Engineer: What is the target?

Analyst: An addiction module antidote protein from Elstera, possibly just one domain of it. The site spans its N-terminal strand and neighboring helices, offering hydrophobic patches and acidic side chains.

Engineer: The target sequence is: MTAPYDPADYLTTPGRIQALLEVSFEEEDAETNGYLVVGALNAIVRKRGVAEVAAAAGLNPTGLYKMLSPGRQPSIATVLRVMRALGYRLAPIRLGEAEDGAEHSQSDNDG

The starting binder, a nanobody numbered sequentially along its chain, is: QVQLQESGGGLVQPGGSLRLSCAASGRTRGILSSSWFRQAPGKEREFVATAETSGGSTFYADSVQGRFTVSRDNAKNTVYLQMNSLKPEDTAVYYCAILQFRYDARFYEYWGQGTQVTVSS

Analyst: Nothing here has been made or assayed, so structures and outcomes alike are computed.

Engineer: What comes of changing the binder's phenylalanine 101 to leucine, tyrosine 103 to leucine, phenylalanine 107 to methionine and tyrosine 108 to proline?

Analyst: A predicted loss. These CDR3 aromatics cover much of the target: Phe101 meets Leu20, Gly39, Ala40 and Ala43; Tyr103 meets Tyr35 and Leu36; Phe107 meets Tyr5, Pro7 and Tyr10; Tyr108 meets Pro4. The mutant cannot be placed reliably, perhaps because so much packing surface goes at once.

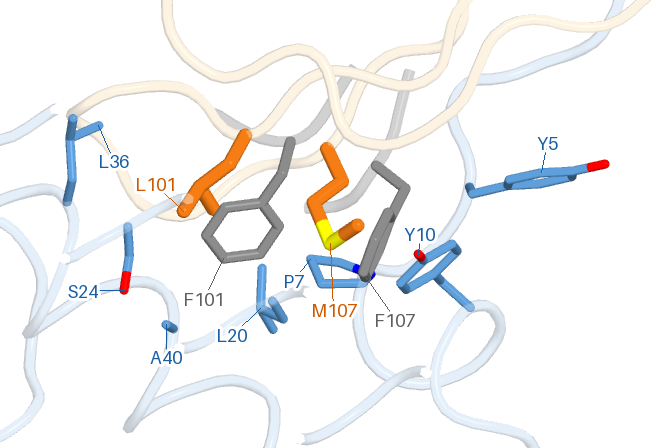
Phenylalanine 107 to methionine and phenylalanine 101 to leucine near the target's Tyr10 and Leu20, with old side chains gray, new ones orange and target residues blue. The close-ups each come from a single predicted structure, whose polar contacts are dashed; the text counts only contacts that most of the models share.

Engineer: And leucine 99 to tyrosine?

Analyst: It is predicted to weaken binding. Leu99, in CDR3, rests against the target's Tyr10. The mutant's pose is uncertain, but a larger, rigid ring may not fit there.

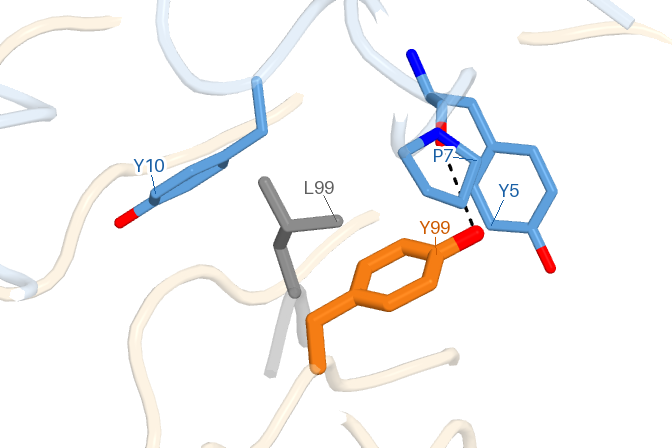
Leucine 99 to tyrosine, with the target's Tyr5, Pro7 and Tyr10.

Engineer: How about leucine 32 to proline with glutamate 109 to proline?

Analyst: The pair underperforms in silico, with no dependable pose. Leu32, in CDR1, sits against the target's hydrophobic Tyr10, Leu20 and Val23, while Glu109, in CDR3, only grazes its first three residues. Proline restricts the backbone and removes an amide hydrogen, which could disturb either loop.

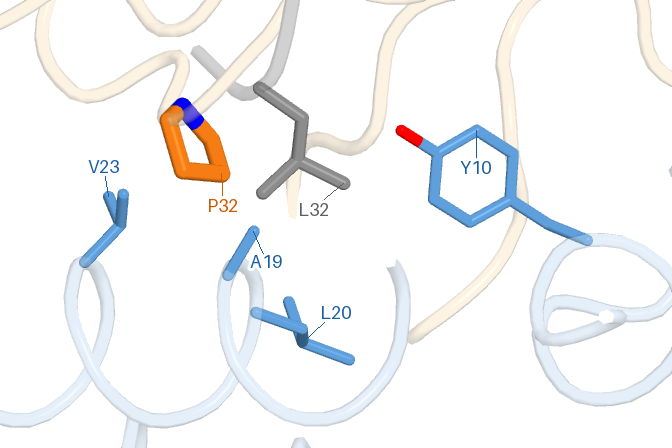
Leucine 32 to proline, with the target's Tyr10, Leu20 and Val23.

Engineer: What about phenylalanine 107 to methionine alone?

Analyst: That is predicted to be neutral, so the baseline stays. Methionine keeps the backbone hydrogen bond to the target's Tyr5 and the packing against Tyr5, Pro7 and Tyr10. Elsewhere, binder Phe101 reaches target Pro7, and binder Glu109 hydrogen-bonds to Thr2. A flexible hydrophobic chain apparently suffices, so this replacement alone does not explain the first mutant's loss.

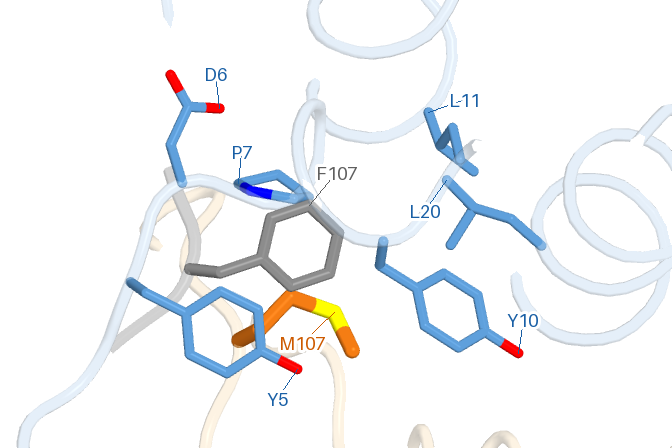
Phenylalanine 107 to methionine, with the target's Tyr5, Pro7 and Tyr10.

Engineer: Take serine 54 to asparagine, leucine 99 to glycine, arginine 106 to glutamine and phenylalanine 107 to serine.

Analyst: The predicted loss is large. In the baseline, CDR2's Ser54 touches the target's Ala19 and hydrogen-bonds to Glu22, and CDR3's Arg106 lies against its Pro4. No trustworthy pose emerges. Stripping both Leu99 and Phe107 from the target's Tyr10 is a plausible cause, though nothing isolates it.

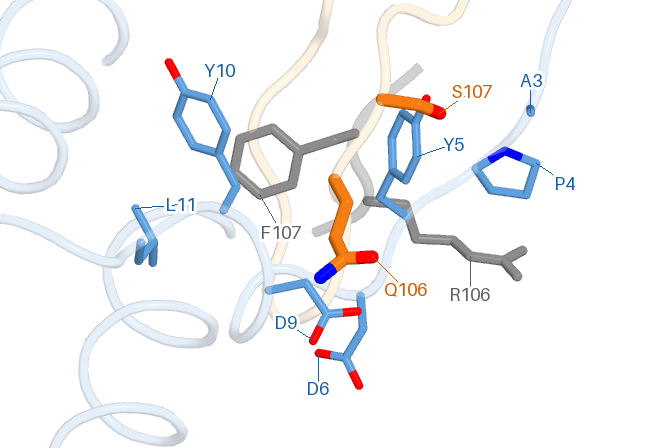
Phenylalanine 107 to serine and arginine 106 to glutamine, overlaid on the earlier pose near the target's Pro4, Tyr5 and Tyr10.

Engineer: And leucine 99 to valine with glutamate 109 to leucine?

Analyst: The mutant ranks about level in silico and is not kept. Val99 retains the target's Tyr10 and adds Tyr5. Leu109 also contacts that Tyr5, and forms a backbone hydrogen bond with target Ala3. Both hydrophobic side chains seem tolerated, but the extra contacts bring no clear advantage.

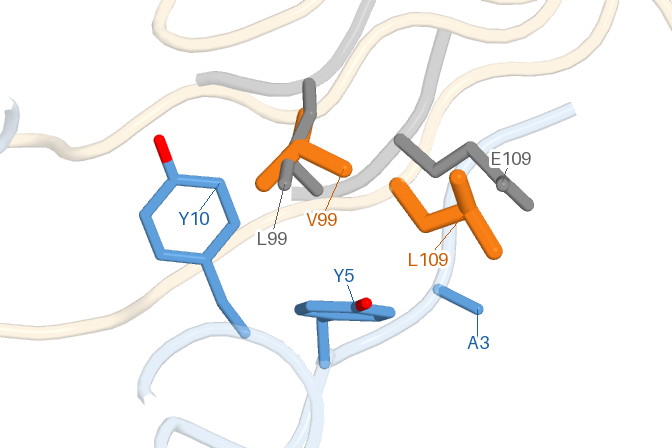
Glutamate 109 to leucine and leucine 99 to valine, with the target's Ala3, Tyr5 and Tyr10.

Engineer: What of arginine 29 to leucine, serine 33 to asparagine, serine 54 to alanine and alanine 105 to glycine?

Analyst: Together they are predicted to be strongly deleterious. CDR1's Arg29 forms a salt bridge with the target's Asp29 and touches Thr32, Ser33 has no stable partner, and CDR3's Ala105 lies against target Gly39. Leucine cannot make that bridge, nor alanine Ser54's hydrogen bond, but without a reliable pose the cause stays open.

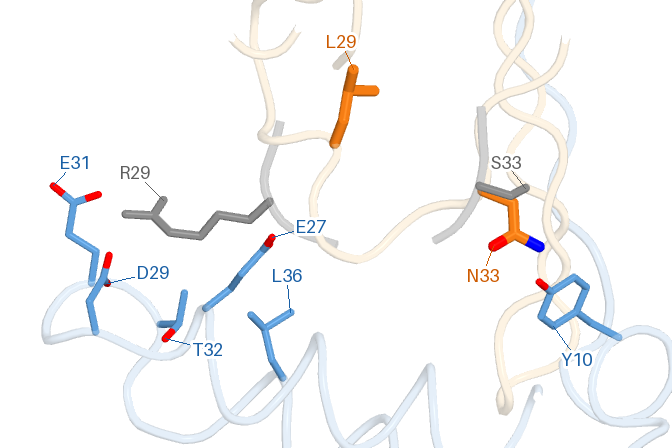
Arginine 29 to leucine and serine 33 to asparagine, overlaid on the earlier pose near the target's Tyr10, Asp29 and Thr32.

Engineer: How does tyrosine 110 to arginine fare?

Analyst: Predicted binding is essentially unchanged, and the baseline holds. Tyr110, in CDR3, leans on the target's Thr2, whereas arginine finds no lasting contact. Binder Phe107 loses its backbone hydrogen bond to target Tyr5, while binder Ala105 gains one to Arg46. The ring seems dispensable.

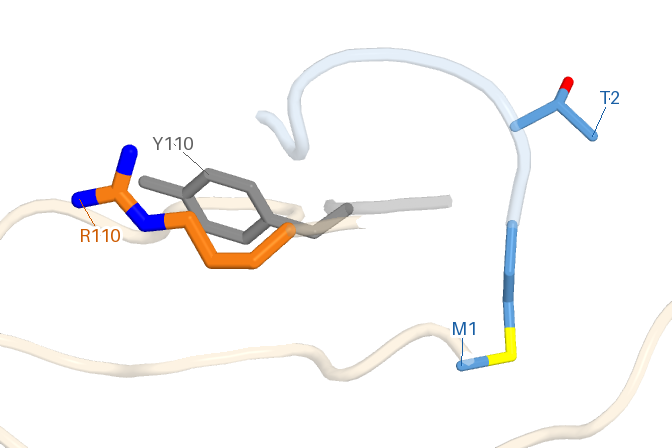
Tyrosine 110 to arginine, with the target's Met1 and Thr2.

Engineer: And glycine 30 to tyrosine with serine 54 to tyrosine?

Analyst: The mutant ranks worse in silico. Gly30, in CDR1, makes a backbone hydrogen bond to the target's Glu27, and Ser54 sits close to its Ala19 and Glu22. Bulky rings might crowd this helix, although the new pose is too uncertain to tell.

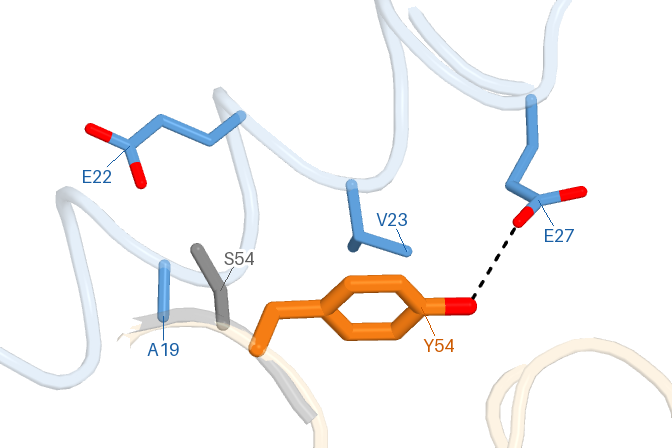
Serine 54 to tyrosine, with the target's Ala19, Glu22 and Val23.

Engineer: What about serine 54 to aspartate with alanine 105 to serine?

Analyst: They are predicted to weaken binding, and no pose is convincing. Aspartate would put a negative charge beside the target's Glu22, and serine a hydroxyl where a methyl meets its Gly39. Charge repulsion is a reasonable but unproven explanation.

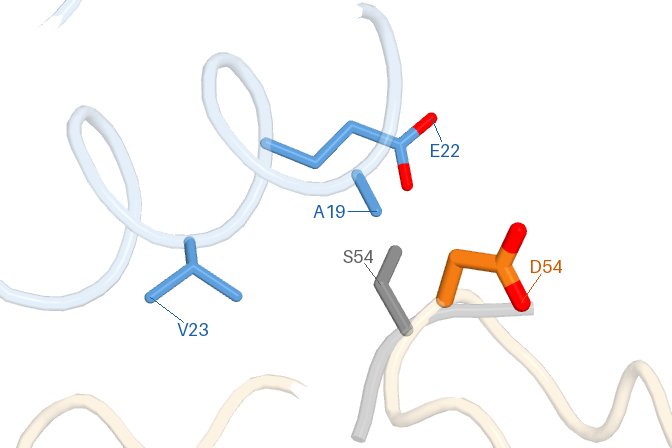
Serine 54 to aspartate, with the target's Ala19, Glu22 and Val23.

Engineer: And arginine 29 to leucine with glutamate 109 to arginine?

Analyst: This is a predicted loss, with the pose unresolved. Leucine gives up the salt bridge to the target's Asp29, while arginine reverses a charge near its N-terminus. Either could contribute.

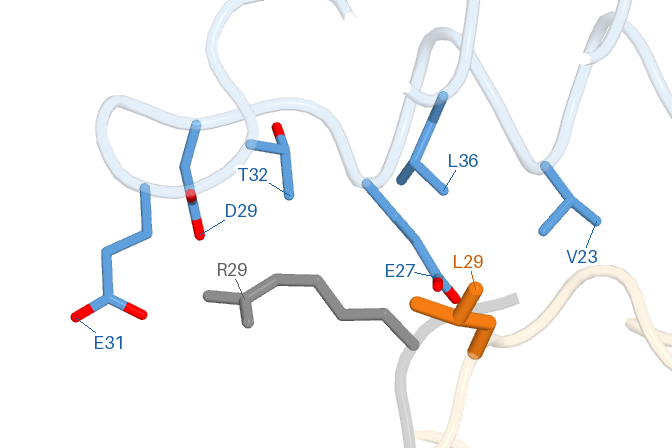
Arginine 29 to leucine, overlaid on the earlier pose near the target's Glu27, Asp29 and Thr32.

Engineer: How about leucine 32 to phenylalanine with tyrosine 108 to tryptophan?

Analyst: The combination is predicted to be deleterious. Both side chains grow, one against the target's Tyr10, Leu20 and Val23, the other against its Pro4. The binder no longer docks consistently, possibly for lack of room.

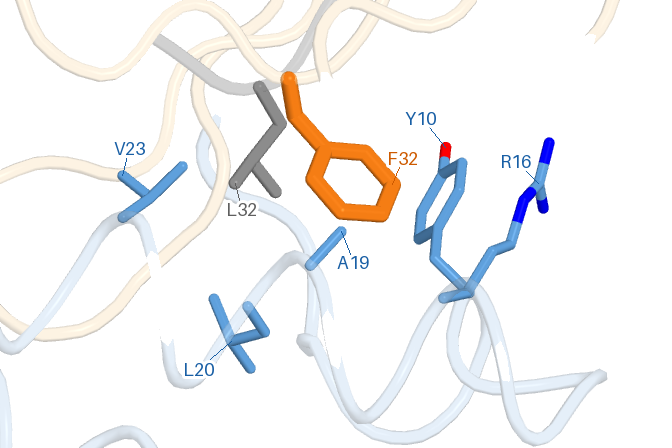
Leucine 32 to phenylalanine, with the target's Tyr10, Leu20 and Val23.

Engineer: What does serine 33 to alanine do?

Analyst: It gives a large predicted gain and becomes the baseline. The serine in CDR1 has no steady partner, but alanine packs against the target's Tyr5, and the pose shifts. Binder Ser35 now hydrogen-bonds to that tyrosine, and binder Phe37 and Phe47 meet target Ala3, while Phe107 lets go of target Tyr5 and Pro7. Removing the hydroxyl may let the target's N-terminal segment settle against the nanobody's body.

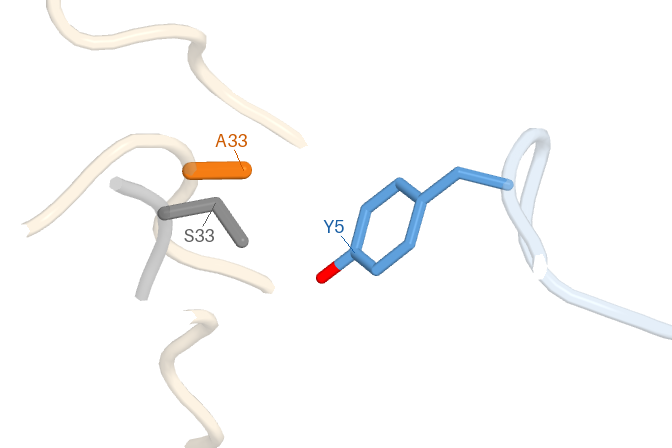
Serine 33 to alanine, with the target's Tyr5.

Engineer: On that baseline, what about alanine 105 to arginine?

Analyst: It ranks far worse in silico. Here Ala105 nestles against the target's Gly39 and Asn42, with a backbone hydrogen bond to Arg46. The mutant has no credible pose; this arrangement may leave no room for a long side chain, or bring its charge too near Arg46.

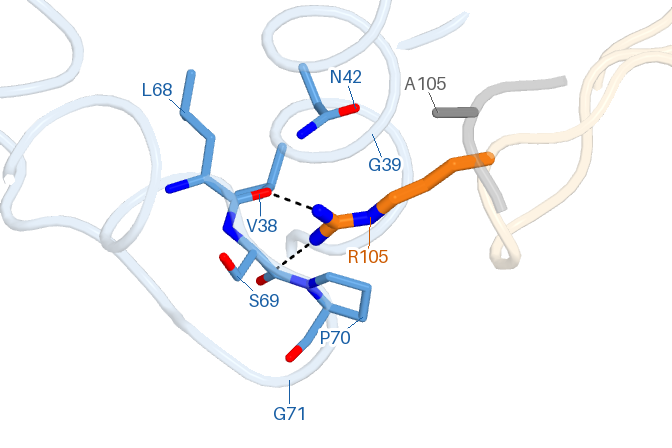
Alanine 105 to arginine, with the target's Gly39, Asn42 and Ser69.

Engineer: And serine 35 to tyrosine with glutamate 109 to tyrosine?

Analyst: They are predicted to weaken binding greatly. Binder Tyr35, in CDR1, trades serine's hydrogen bond to the target's Tyr5 for packing against Pro4 and Tyr5. Tyr109 keeps glutamate's contact with target Pro7, and adds packing and a hydrogen bond to Tyr5. But the pose moves: although binder Phe107 regains Pro7, Phe37 and Phe47 lose target Ala3, and Phe59 loses Pro4. The rings may pry that segment away.

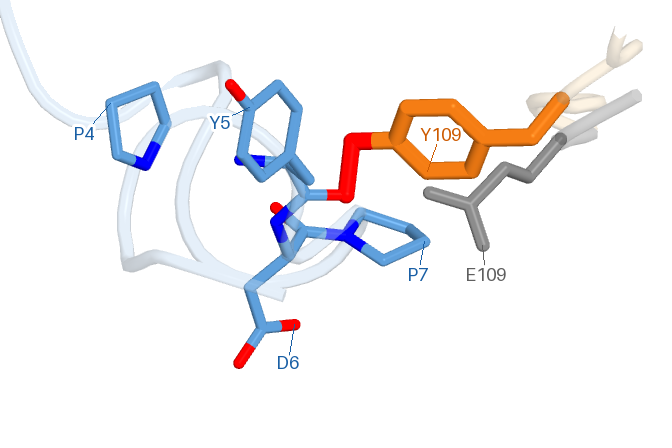
Glutamate 109 to tyrosine, with the target's Pro4, Tyr5 and Pro7.

Engineer: What of serine 54 to arginine with tyrosine 103 to proline?

Analyst: The pair is predicted to be beneficial and is carried forward. Arg54 replaces a hydrogen bond with salt bridges to the target's Glu22 and Glu26, and lies along Ala19 and Val23. Pro103 only brushes target Thr32 and Leu36, where tyrosine packs against both and Tyr35. As the pose shifts, binder Arg29 moves from target Asp29 to Glu27, Gly30 loses its hydrogen bond, and binder Glu52 reaches target Arg16. Charge pairing plausibly helps, but neither replacement is isolated.

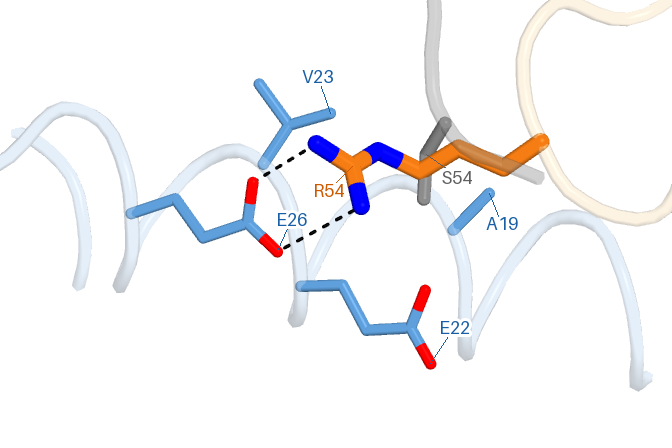
Serine 54 to arginine, with the target's Ala19, Glu22, Val23 and Glu26.

Engineer: And arginine 29 to glycine, glycine 30 to alanine, alanine 105 to arginine and tyrosine 110 to valine?

Analyst: This mutant outperforms the baseline in silico and replaces it. Gly29 surrenders the salt bridge to the target's Glu27, but binder Arg27 gains one with Glu31. Ala30 packs against target Val23, and Val110 keeps Thr2. Position 105 moves from target Leu36 to Gly39, Asn42, Ser69 and Pro70, with arginine hydrogen-bonding to the backbone of Leu68 and Ser69. Since that replacement is a large predicted loss alone on an earlier baseline, the shifted pose or its companions may make room for it.

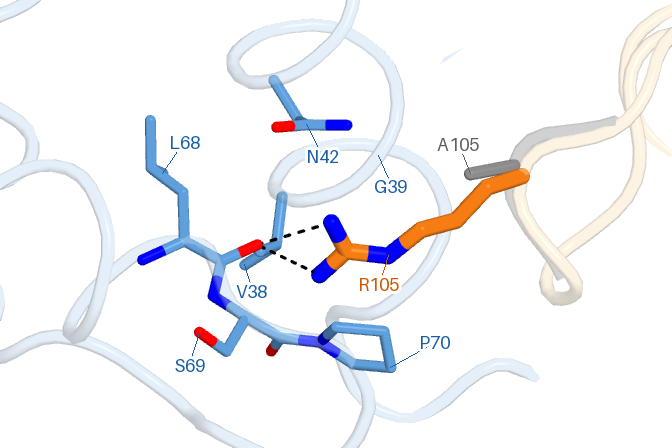
Alanine 105 to arginine, with the old binder overlaid on the new pose near the target's Asn42, Leu68 and Ser69.

Engineer: Which design is best overall?

Analyst: That one, which combines Ala33, Arg54 and Pro103 with those four replacements. It ranks far better in silico than the start, and its interface is modelled with confidence.

Its sequence is: QVQLQESGGGLVQPGGSLRLSCAASGRTGAILASSWFRQAPGKEREFVATAETRGGSTFYADSVQGRFTVSRDNAKNTVYLQMNSLKPEDTAVYYCAILQFRPDRRFYEVWGQGTQVTVSS

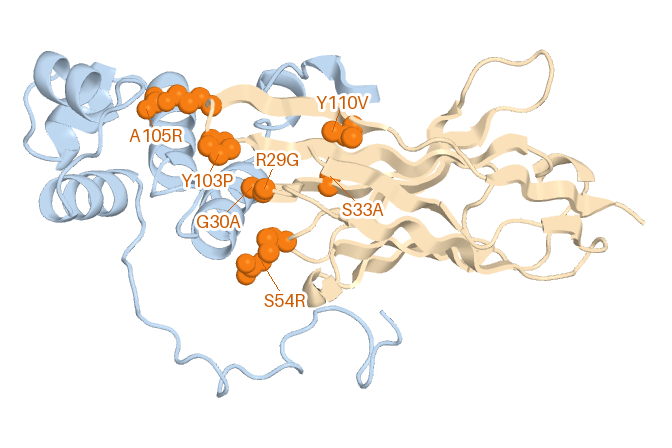
The whole final complex, with the target pale blue, the binder pale orange and side chains that differ from the start as orange spheres.

Engineer: So what does this target want from a binder?

Analyst: The predictions favor a hydrophobic center, with binder Leu32, Leu99, Phe101 and Phe107 covering the target's Tyr5, Tyr10, Leu20, Val23 and Leu36. Methionine at 107 or valine at 99 seems tolerable in the starting pose. Binder residues 107, 109 and 111 pair backbone to backbone with the target's Tyr5, Ala3 and Met1. Around the center they favor complementary charges: binder Arg54 with target Glu22 and Glu26, Arg27 with Glu31, and Glu52 with Arg16.

They also favor alanine over serine at binder position 33, the clearest single gain, even though it has no steady contact in the final model. Arginine at 105 fits only in the right context. They disfavor tyrosine at 99 and, less certainly because the replacements come in groups, stripping the hydrophobic center, rings at 32 or 35, and an acid at 54.